# Shaping an antibody against a DUF1330 protein

The target is a bacterial DUF1330 domain-containing protein, and its site is a helical surface that mixes charged, polar and hydrophobic residues. The binder is an antibody Fv. All structures and outcomes here are computed, and none has been checked by experiment.

Target sequence: MSDPTMYLIVNSTMIPGKMEQMQNYASQVTPLLLKGGGEMIARYGVVEQMNGEGGPKAIAVMKFPSGQAIKEALSTDEFKALSVLRDEAFSRVDQMICSAL

Starting design: VH: EVQLVESGGGLVQPGGSLRLSCAASGFTFRIYAMTWVRQAPGKGLEWVSVINFLGSTKYADSVKGRFTISRHNSKNTLFLQMNSLRAEDTAVYYCARTGDYESLGVWGQGTTVTVSS VL: DIQMTQSPSSLSASVGDRVTITCRASQSVRFFLNWYQQKPGKAPKLLIFAASNLHTGAPSRFSGSGSGTDFTLTISSLQPEDFATYYCQQTFSDPPYTFGQGTKLEIK

Co-folded model of the target and the binder:
């Protein structure tokens, strides 16, 4: 029996003026997660927050073969080292393991 | 406006050394991985070495132990120290900025190294 | 190391022709495959990254396809400025990120 498919959902808010840093971080982290078994499903930019407060400015959805694969990908030394670049680019990043409903 | 300019090439005898430099401008150098690629006369492209934003390095087997890639982030400069040069190291050497999927989207114009006795 | 083999080694074609160049990897590189154009005496230019994504500033007549081991670069309508040598490069494995041997395209 294979483990169920799971999704890594990333909500993020870029620091104003840090577009180069954000693009550079995305260029390094995305291939790393793909090589860890991820498949990019969707990327969205938030155009307008219709209600509530403090929502993300960007949303990314990646499919993985399992929740364990997500945990392993986020635990590598390479992924952890990128946190320095992430913190220069984003004021907030939320990473969530999700199942399809 | 993004530019890479190589320098330091020249004629050297086998067993000699050269240090190549690559001056970067128009981008935040310290956050990018940087790559050296070479091309022997009439031949194809050969990947040589990469240095990541933290200074970690990797090399092609053909140059391991003889070449050292390094960077000086405050001077926006990439280096390739080439020791124990051989005739097969004769090539144009390009520096390149490493981007999406390790693609090389920005290249310098190259500097020529000739190893000849 | 993953070996990259391009076909053909050279070809001649006329302006307006549809041209295809292939690249084969010795083992799967999934979609981690880039294409470059190099004109004589010039540095290479990136055309396509990740198998099928057109690089900013590359002409829209260029397209890439394939995954795994077999990849194709297509020029939909050959222009005189497309005379060049084309290289594929895999970036799936740990370095070295190997290049194909090149395909020389000559305009008749």
């Amino acid at each position: 029996m294979s483990d169920p498919t799971m999704y890594l959902i990333v909500n993020s808010t870029m620091i104003p003026g840090k577009m180069e840093q954000m693009q550079n971080y995305a260029s390094q982290v995305t291939p790393l997660l793909l090589k860890g078994g991820g498949e990019m499903i969707a990327r969205y930019g938030v155009v307008e927050q219709m209600n509530g407060e403090g929502g993300p400015k960007a949303i990314a959805v990646m499919k993985f073969p399992s929740g364990q694969a997500i945990k392993e990908a986020l635990s590598t030394d390479e992924f952890k080292a990128l946190s320095v670049l992430r913190d220069e680019a984003f004021s907030r990043v939320d990473q969530m393991i999700c199942s399809a409903l | 406006e993004v530019q890479l300019v190589e320098s330091g090439g020249g004629l050297v005898q086998p067993g000699g050394s050269l240090r190549l430099s690559c001056a970067a401008s128009g981008f935040t150098f310290r956050i990018y991985a940087m790559t050296w690629v070479r091309q022997a006369p009439g031949k194809g492209l050969e990947w040589v070495s990469v240095i990541n934003f933290l200074g970690s390095t990797k090399y092609a087997d053909s140059v391991k132990g003889r070449f050292t890639i390094s960077r000086h982030n405050s001077k926006n400069t990439l280096f390739l120290q080439m020791n124990s040069l051989r005739a097969e190291d004769t090539a144009v050497y390009y520096c390149a900025r490493t981007g999406d999927y390790e693609s090389l989207g920005v290249w310098g114009q190259g500097t020529t190294v000739t190893v000849s006795s | 190391d993953i070996q990259m083999t391009q076909s053909p080694s050279s070809l001649s074609a006329s302006v307006g022709d549809r041209v295809t160049i292939t690249c084969r990897a010795s083992q799967s590189v999934r979609f981690f495959l880039n294409w470059y154009q190099q004109k004589p005496g010039k540095a290479p230019k990136l055309l396509i990254f990740a198998a099928s994504n057109l690089h900013t500033g590359a002409p829209s007549r260029f397209s890439g396809s394939g995954s795994g081991t077999d990849f194709t670069l297509t020029i939909s309508s050959l222009q005189p400025e497309d005379f060049a040598t084309y290289y594929c490069q895999q970036t799936f494995s740990d370095p070295p990120y190997t290049f194909g041997q090149g395909t020389k395209l000559e305009i008749k």

Numbering runs sequentially along each chain. Antibody residues are marked heavy or light, and all others are the target's. Initially, heavy CDR-H1 meets E20, Q21, N24, Q28, L85 and E88, while CDR-H2 covers L82 and L85. CDR-H3 and the light chain gather around P31, L34 and K35.

## The heavy-chain loops

Problem: What does a larger aromatic ring in CDR-H2, heavy F53W, do?

Solution: It is predicted to impair binding greatly. Heavy F53 rests against target L82 and L85, whereas the tryptophan variant cannot be placed reliably. The bigger ring may be hard to accommodate in these surroundings.

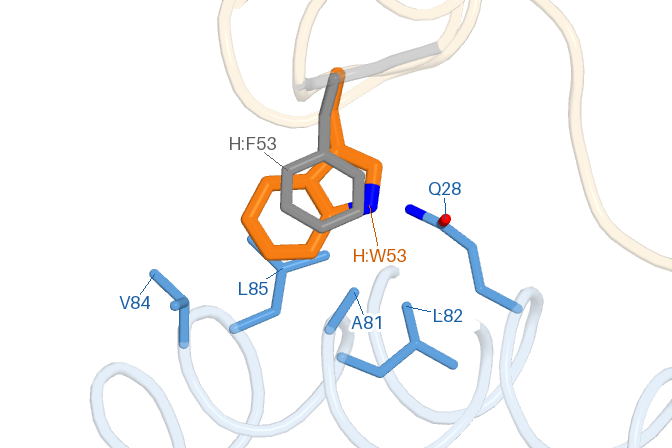
Heavy F53W, overlaid on the earlier pose near target Q28, A81, L82 and L85, with the old side chain gray, the new one orange and target residues blue. Throughout, dashed lines are the polar contacts of just the one model drawn; the text goes by what most predictions agree on, which may be fewer bonds.

Problem: How does a smaller, branched side chain, heavy F53I, compare?

Solution: This too brings a large predicted loss, with no dependable pose. Hydrophobic character alone seems insufficient to replace the ring against L82 and L85. The starting design stays.

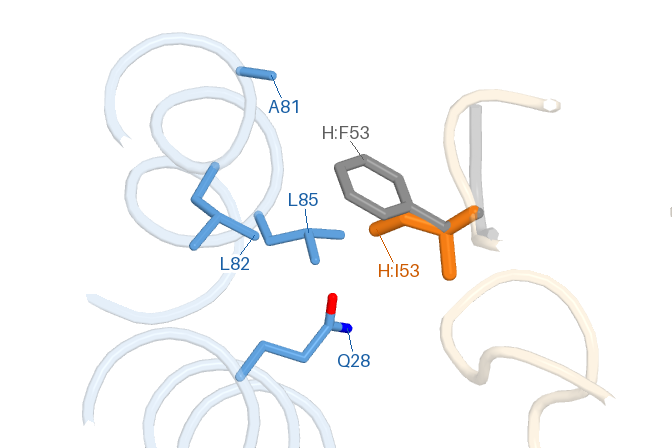
Heavy F53I, overlaid on the earlier pose near target L82 and L85.

Problem: What follows when heavy D100G removes a side chain from CDR-H3?

Solution: The predicted effect is positive, and this becomes the best design so far. Aspartate lies against target S27, which glycine only grazes. Heavy I31 also loses its backbone hydrogen bond to Q28, and light F32 its packing against L34. The contacts do not explain the gain, though shedding a charge or freeing the loop might.

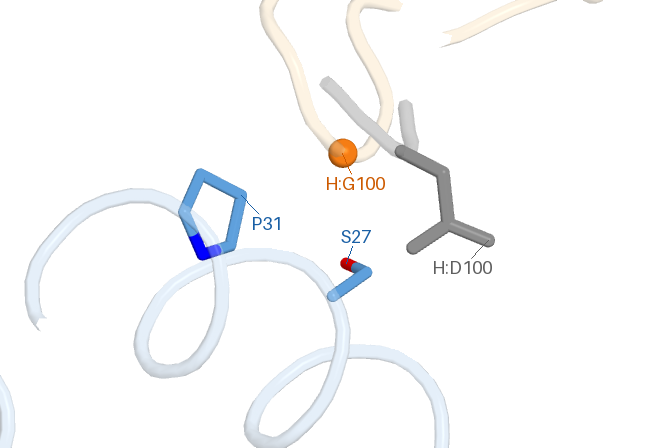
Heavy D100G beside target S27 and P31.

Problem: What is the effect of heavy T28L in CDR-H1?

Solution: A large loss is predicted. Heavy T28 hydrogen-bonds to target E20 through both backbone and side chain, while the variant's placement is uncertain. Leucine has no hydroxyl, so it probably makes a poor partner for that carboxylate.

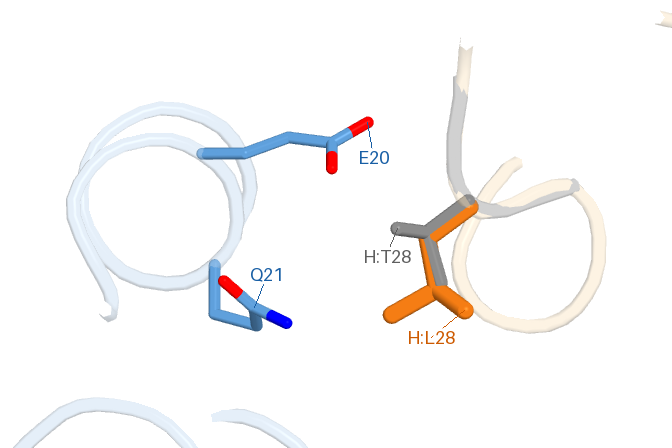
Heavy T28L, overlaid on the earlier pose near target E20 and Q21.

## The heavy and light faces of the interface

Problem: How do heavy F27L/I31V in CDR-H1 and light F92R in CDR-L3 fare together?

Solution: The predicted effect is strongly negative, and no trustworthy pose emerges. Beforehand, heavy F27 skims E20, and heavy I31 nestles against Q21, N24 and L85, with a backbone hydrogen bond to N24. Light F92 leans on K35 and bonds to it through its backbone. Arginine might repel that lysine, but no single change can be blamed.

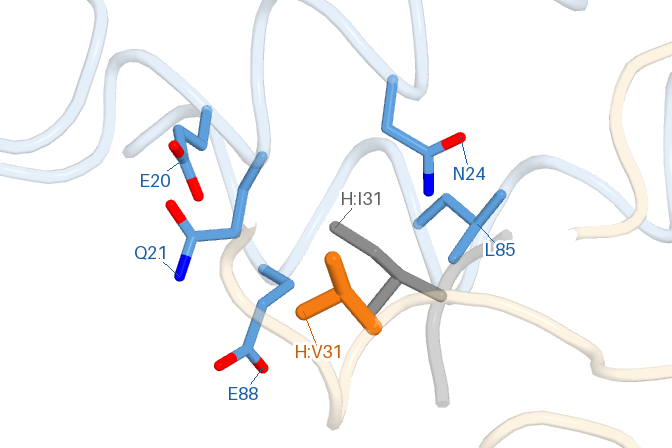
Heavy I31V among target Q21, N24 and L85.

Problem: What happens when light R30K trades one positive residue for another in CDR-L1?

Solution: The change is predicted to impair binding severely. Arginine donates a hydrogen bond to the backbone of target L34, while lysine merely brushes K35. The reach and geometry of arginine appear to matter beyond its charge.

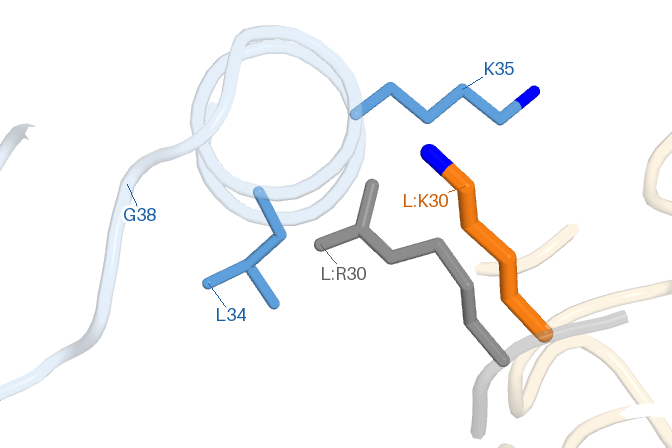
Light R30K near target L34, K35 and G38.

Problem: What comes of combining heavy F53W/G99T, in CDR-H2 and CDR-H3, with light F31M in CDR-L1?

Solution: The trial yields a predicted gain, and all three changes are carried forward. Heavy W53 keeps the packing against L82 and L85, extends it to Q28 and A81, and hydrogen-bonds to the A81 backbone, something phenylalanine's ring cannot do. Heavy G99 hardly meets S27, whereas heavy T99 makes a backbone hydrogen bond to Q28. Light M31 touches L34 more faintly than phenylalanine does.

Since heavy F53W alone fares badly in the starting design, its value seems to depend on the accompanying changes or on the earlier heavy D100G. The credit cannot be divided.

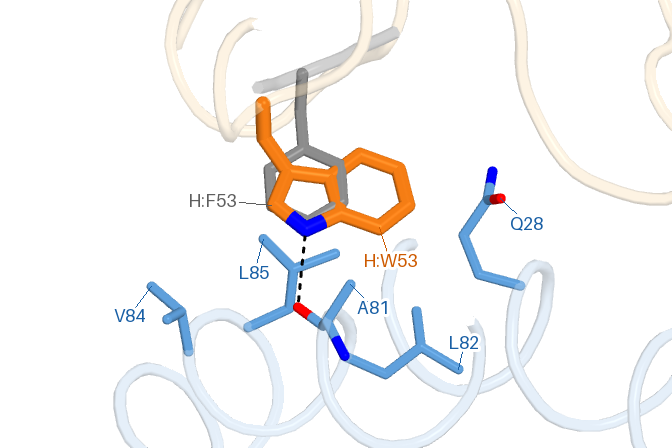
Heavy F53W among target Q28, A81, L82 and L85.

Problem: What does moving a side-chain branch in CDR-H1, heavy I31L, do?

Solution: The predicted loss is large. Leucine retains the backbone hydrogen bond to N24 but gives up isoleucine's packing against E20, Q21, N24 and L85. Heavy W53 picks up V84 while losing its Q28 contact and its bond to A81, and heavy T99 loses its bond to Q28. Isoleucine's shape may help seat the neighbouring loops.

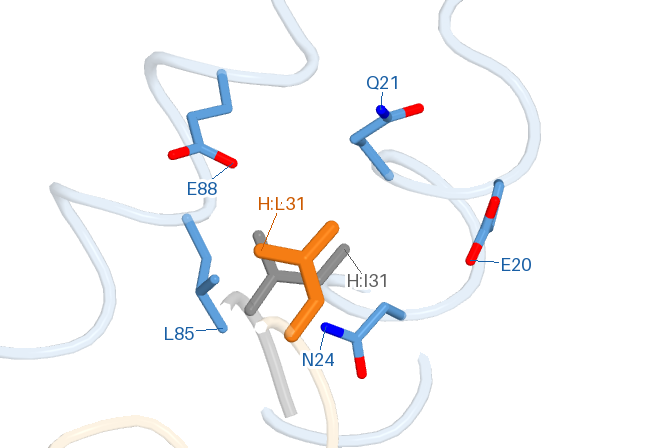
Heavy I31L near target E20, Q21, N24 and L85.

Problem: How does the design respond to heavy R30P/L54I, in CDR-H1 and CDR-H2, with light T91V in CDR-L3?

Solution: Together they are predicted to impair binding sharply, leaving the pose unresolved. In the best design so far, heavy R30 forms a salt bridge with E88, heavy L54 sits against A81, and the light T91 backbone bonds to K35. Proline cannot supply that salt bridge, although any of the three changes could contribute.

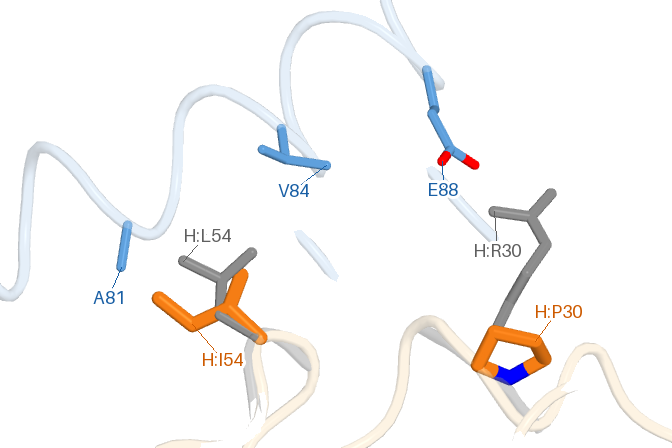
Heavy R30P/L54I, overlaid on the earlier pose near target A81, V84 and E88.

Problem: What about light L33V in CDR-L1?

Solution: The predicted effect is roughly neutral, and leucine stays. Neither residue makes lasting contact with the target, which may be why the swap matters little.

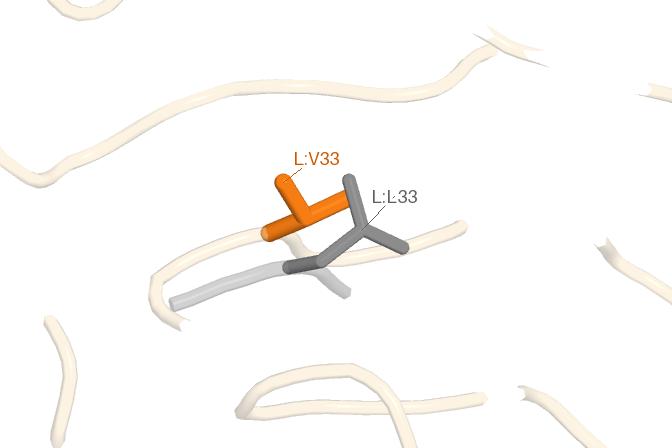
Light L33V, with no target residue close enough to be drawn.

Problem: What results from heavy Y32L/T99L/G100D across CDR-H1 and CDR-H3?

Solution: A large predicted loss follows, without a reliable pose. Heavy Y32 hydrogen-bonds to E20 and lies against E20 and N24, the heavy T99 backbone bonds to Q28, and heavy G100 skims S27 and Q28. Removing the tyrosine and undoing the earlier glycine change are plausible causes, but this trial does not separate them from heavy T99L.

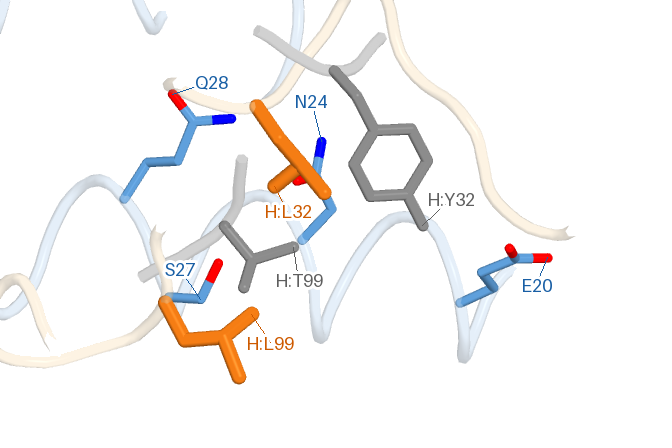
Heavy Y32L/T99L near target E20, N24, S27 and Q28.

## CDR-L3 and CDR-H1

Problem: How does a longer side chain in CDR-L3, light T91M, fare?

Solution: Its predicted effect is strongly negative. Light T91 bonds to K35 through its backbone, which methionine could also offer, yet the variant has no convincing placement. Perhaps the extra length disturbs the surrounding loops.

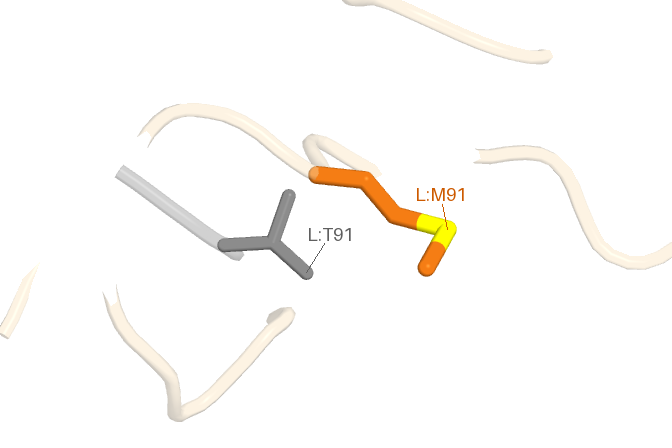
Light T91M, with no target residue near enough to show.

Problem: What does a little more bulk in CDR-H1, heavy A33V, do?

Solution: It is predicted to improve binding and joins the best design so far. Alanine has no persistent target contact, while valine just reaches Q28. Heavy T99 meanwhile loses its backbone bond to Q28. Valine may fill space between the loops, but the contacts alone do not account for the gain.

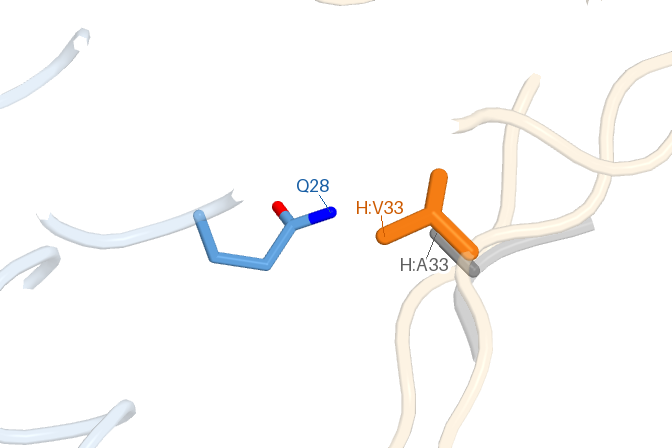
Heavy A33V beside target Q28.

Problem: What if light T91K places a positive charge in CDR-L3?

Solution: A large loss is predicted. The backbone hydrogen bond to K35 survives, so the contacts offer no explanation. Taken with methionine, lysine suggests that long side chains fit poorly here.

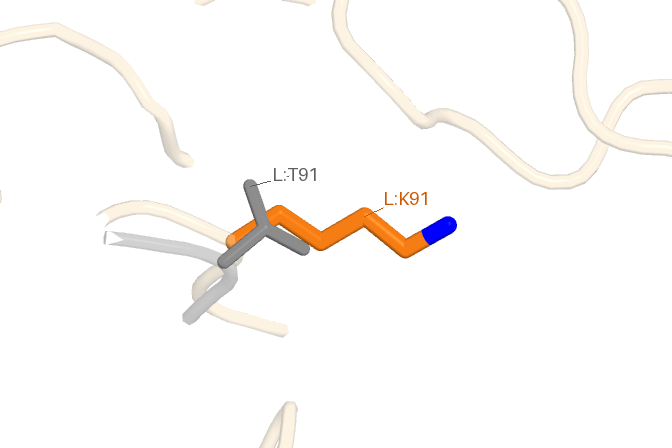
Light T91K, with no target residue within drawing range.

Problem: How does a neutral amide in CDR-H1, heavy R30N, perform?

Solution: It is predicted to impair binding greatly. Arginine's salt bridge with E88 gives way to a glancing contact, probably because asparagine lacks both the charge and the length.

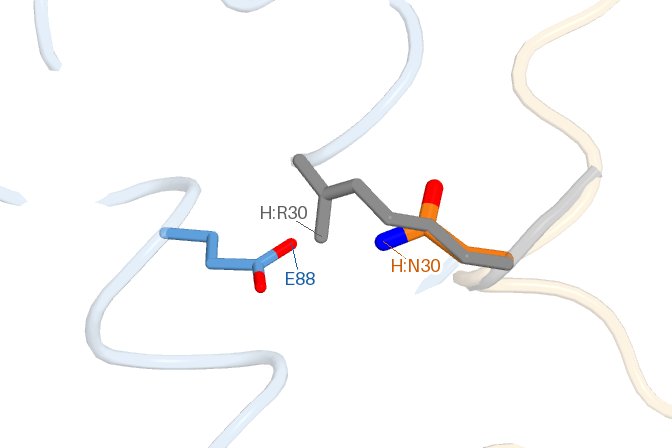
Heavy R30N beside target E88.

Problem: What happens when heavy Y32Q exchanges a ring for an amide in CDR-H1?

Solution: The predicted effect is negative, so tyrosine stays. Its hydrogen bond to E20 and packing against E20 and N24 dwindle to faint contacts, and heavy Y101 no longer rests on P31. Tyrosine seems useful because it combines a broad ring with a hydroxyl, a pairing that neither glutamine nor leucine offers.

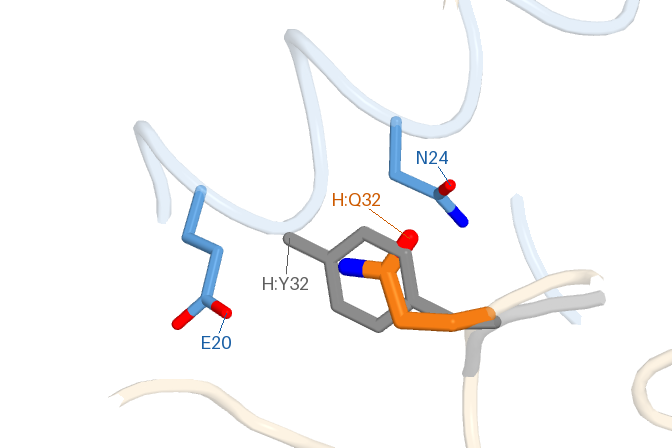
Heavy Y32Q near target E20 and N24.

## The whole interface

The best design overall carries heavy A33V/F53W/G99T/D100G and light F31M. It shows a large predicted gain over the start, and its interface is modelled with confidence.

Final design: VH: EVQLVESGGGLVQPGGSLRLSCAASGFTFRIYVMTWVRQAPGKGLEWVSVINWLGSTKYADSVKGRFTISRHNSKNTLFLQMNSLRAEDTAVYYCARTTGYESLGVWGQGTTVTVSS VL: DIQMTQSPSSLSASVGDRVTITCRASQSVRMFLNWYQQKPGKAPKLLIFAASNLHTGAPSRFSGSGSGTDFTLTISSLQPEDFATYYCQQTFSDPPYTFGQGTKLEIK

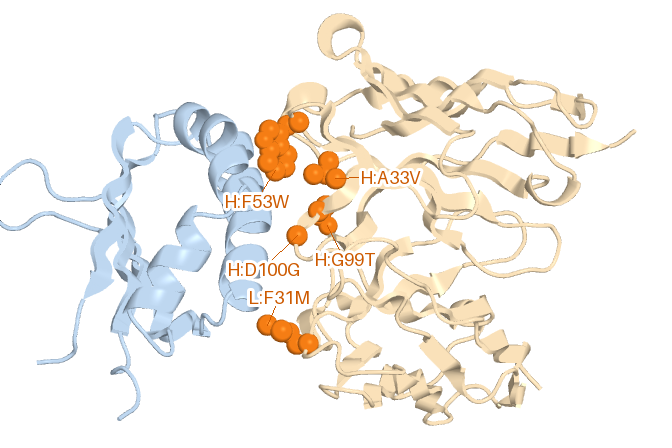
The final complex, with the target pale blue, the binder pale orange and side chains that differ from the start as orange spheres.

What does this target want from a binder? At its acidic residues, the predictions favor hydroxyl-bearing heavy T28 and Y32 against target E20, and a long, positive heavy R30 against target E88. They favor isoleucine at heavy 31, fitted against target Q21, N24 and L85. The hydrophobic patch of target A81, L82 and L85 suits an aromatic residue at heavy 53, with heavy L54 alongside. Tryptophan is favored there only in a design that also carries heavy G99T/D100G and light F31M. Glycine at heavy 100 and valine at heavy 33 help despite little direct contact.

Around target P31, L34 and K35, the favored design presents the hydrophobic surfaces of heavy Y101, light M31 and light F32. Light R30 reaches the target L34 backbone, while the backbones of light T91 and F92 hold target K35.

The predictions argue against long side chains at light 91 and against removing the partners of target E20 and E88. They also caution against assuming that similar residues are interchangeable, since both heavy I31L and light R30K bring large predicted losses.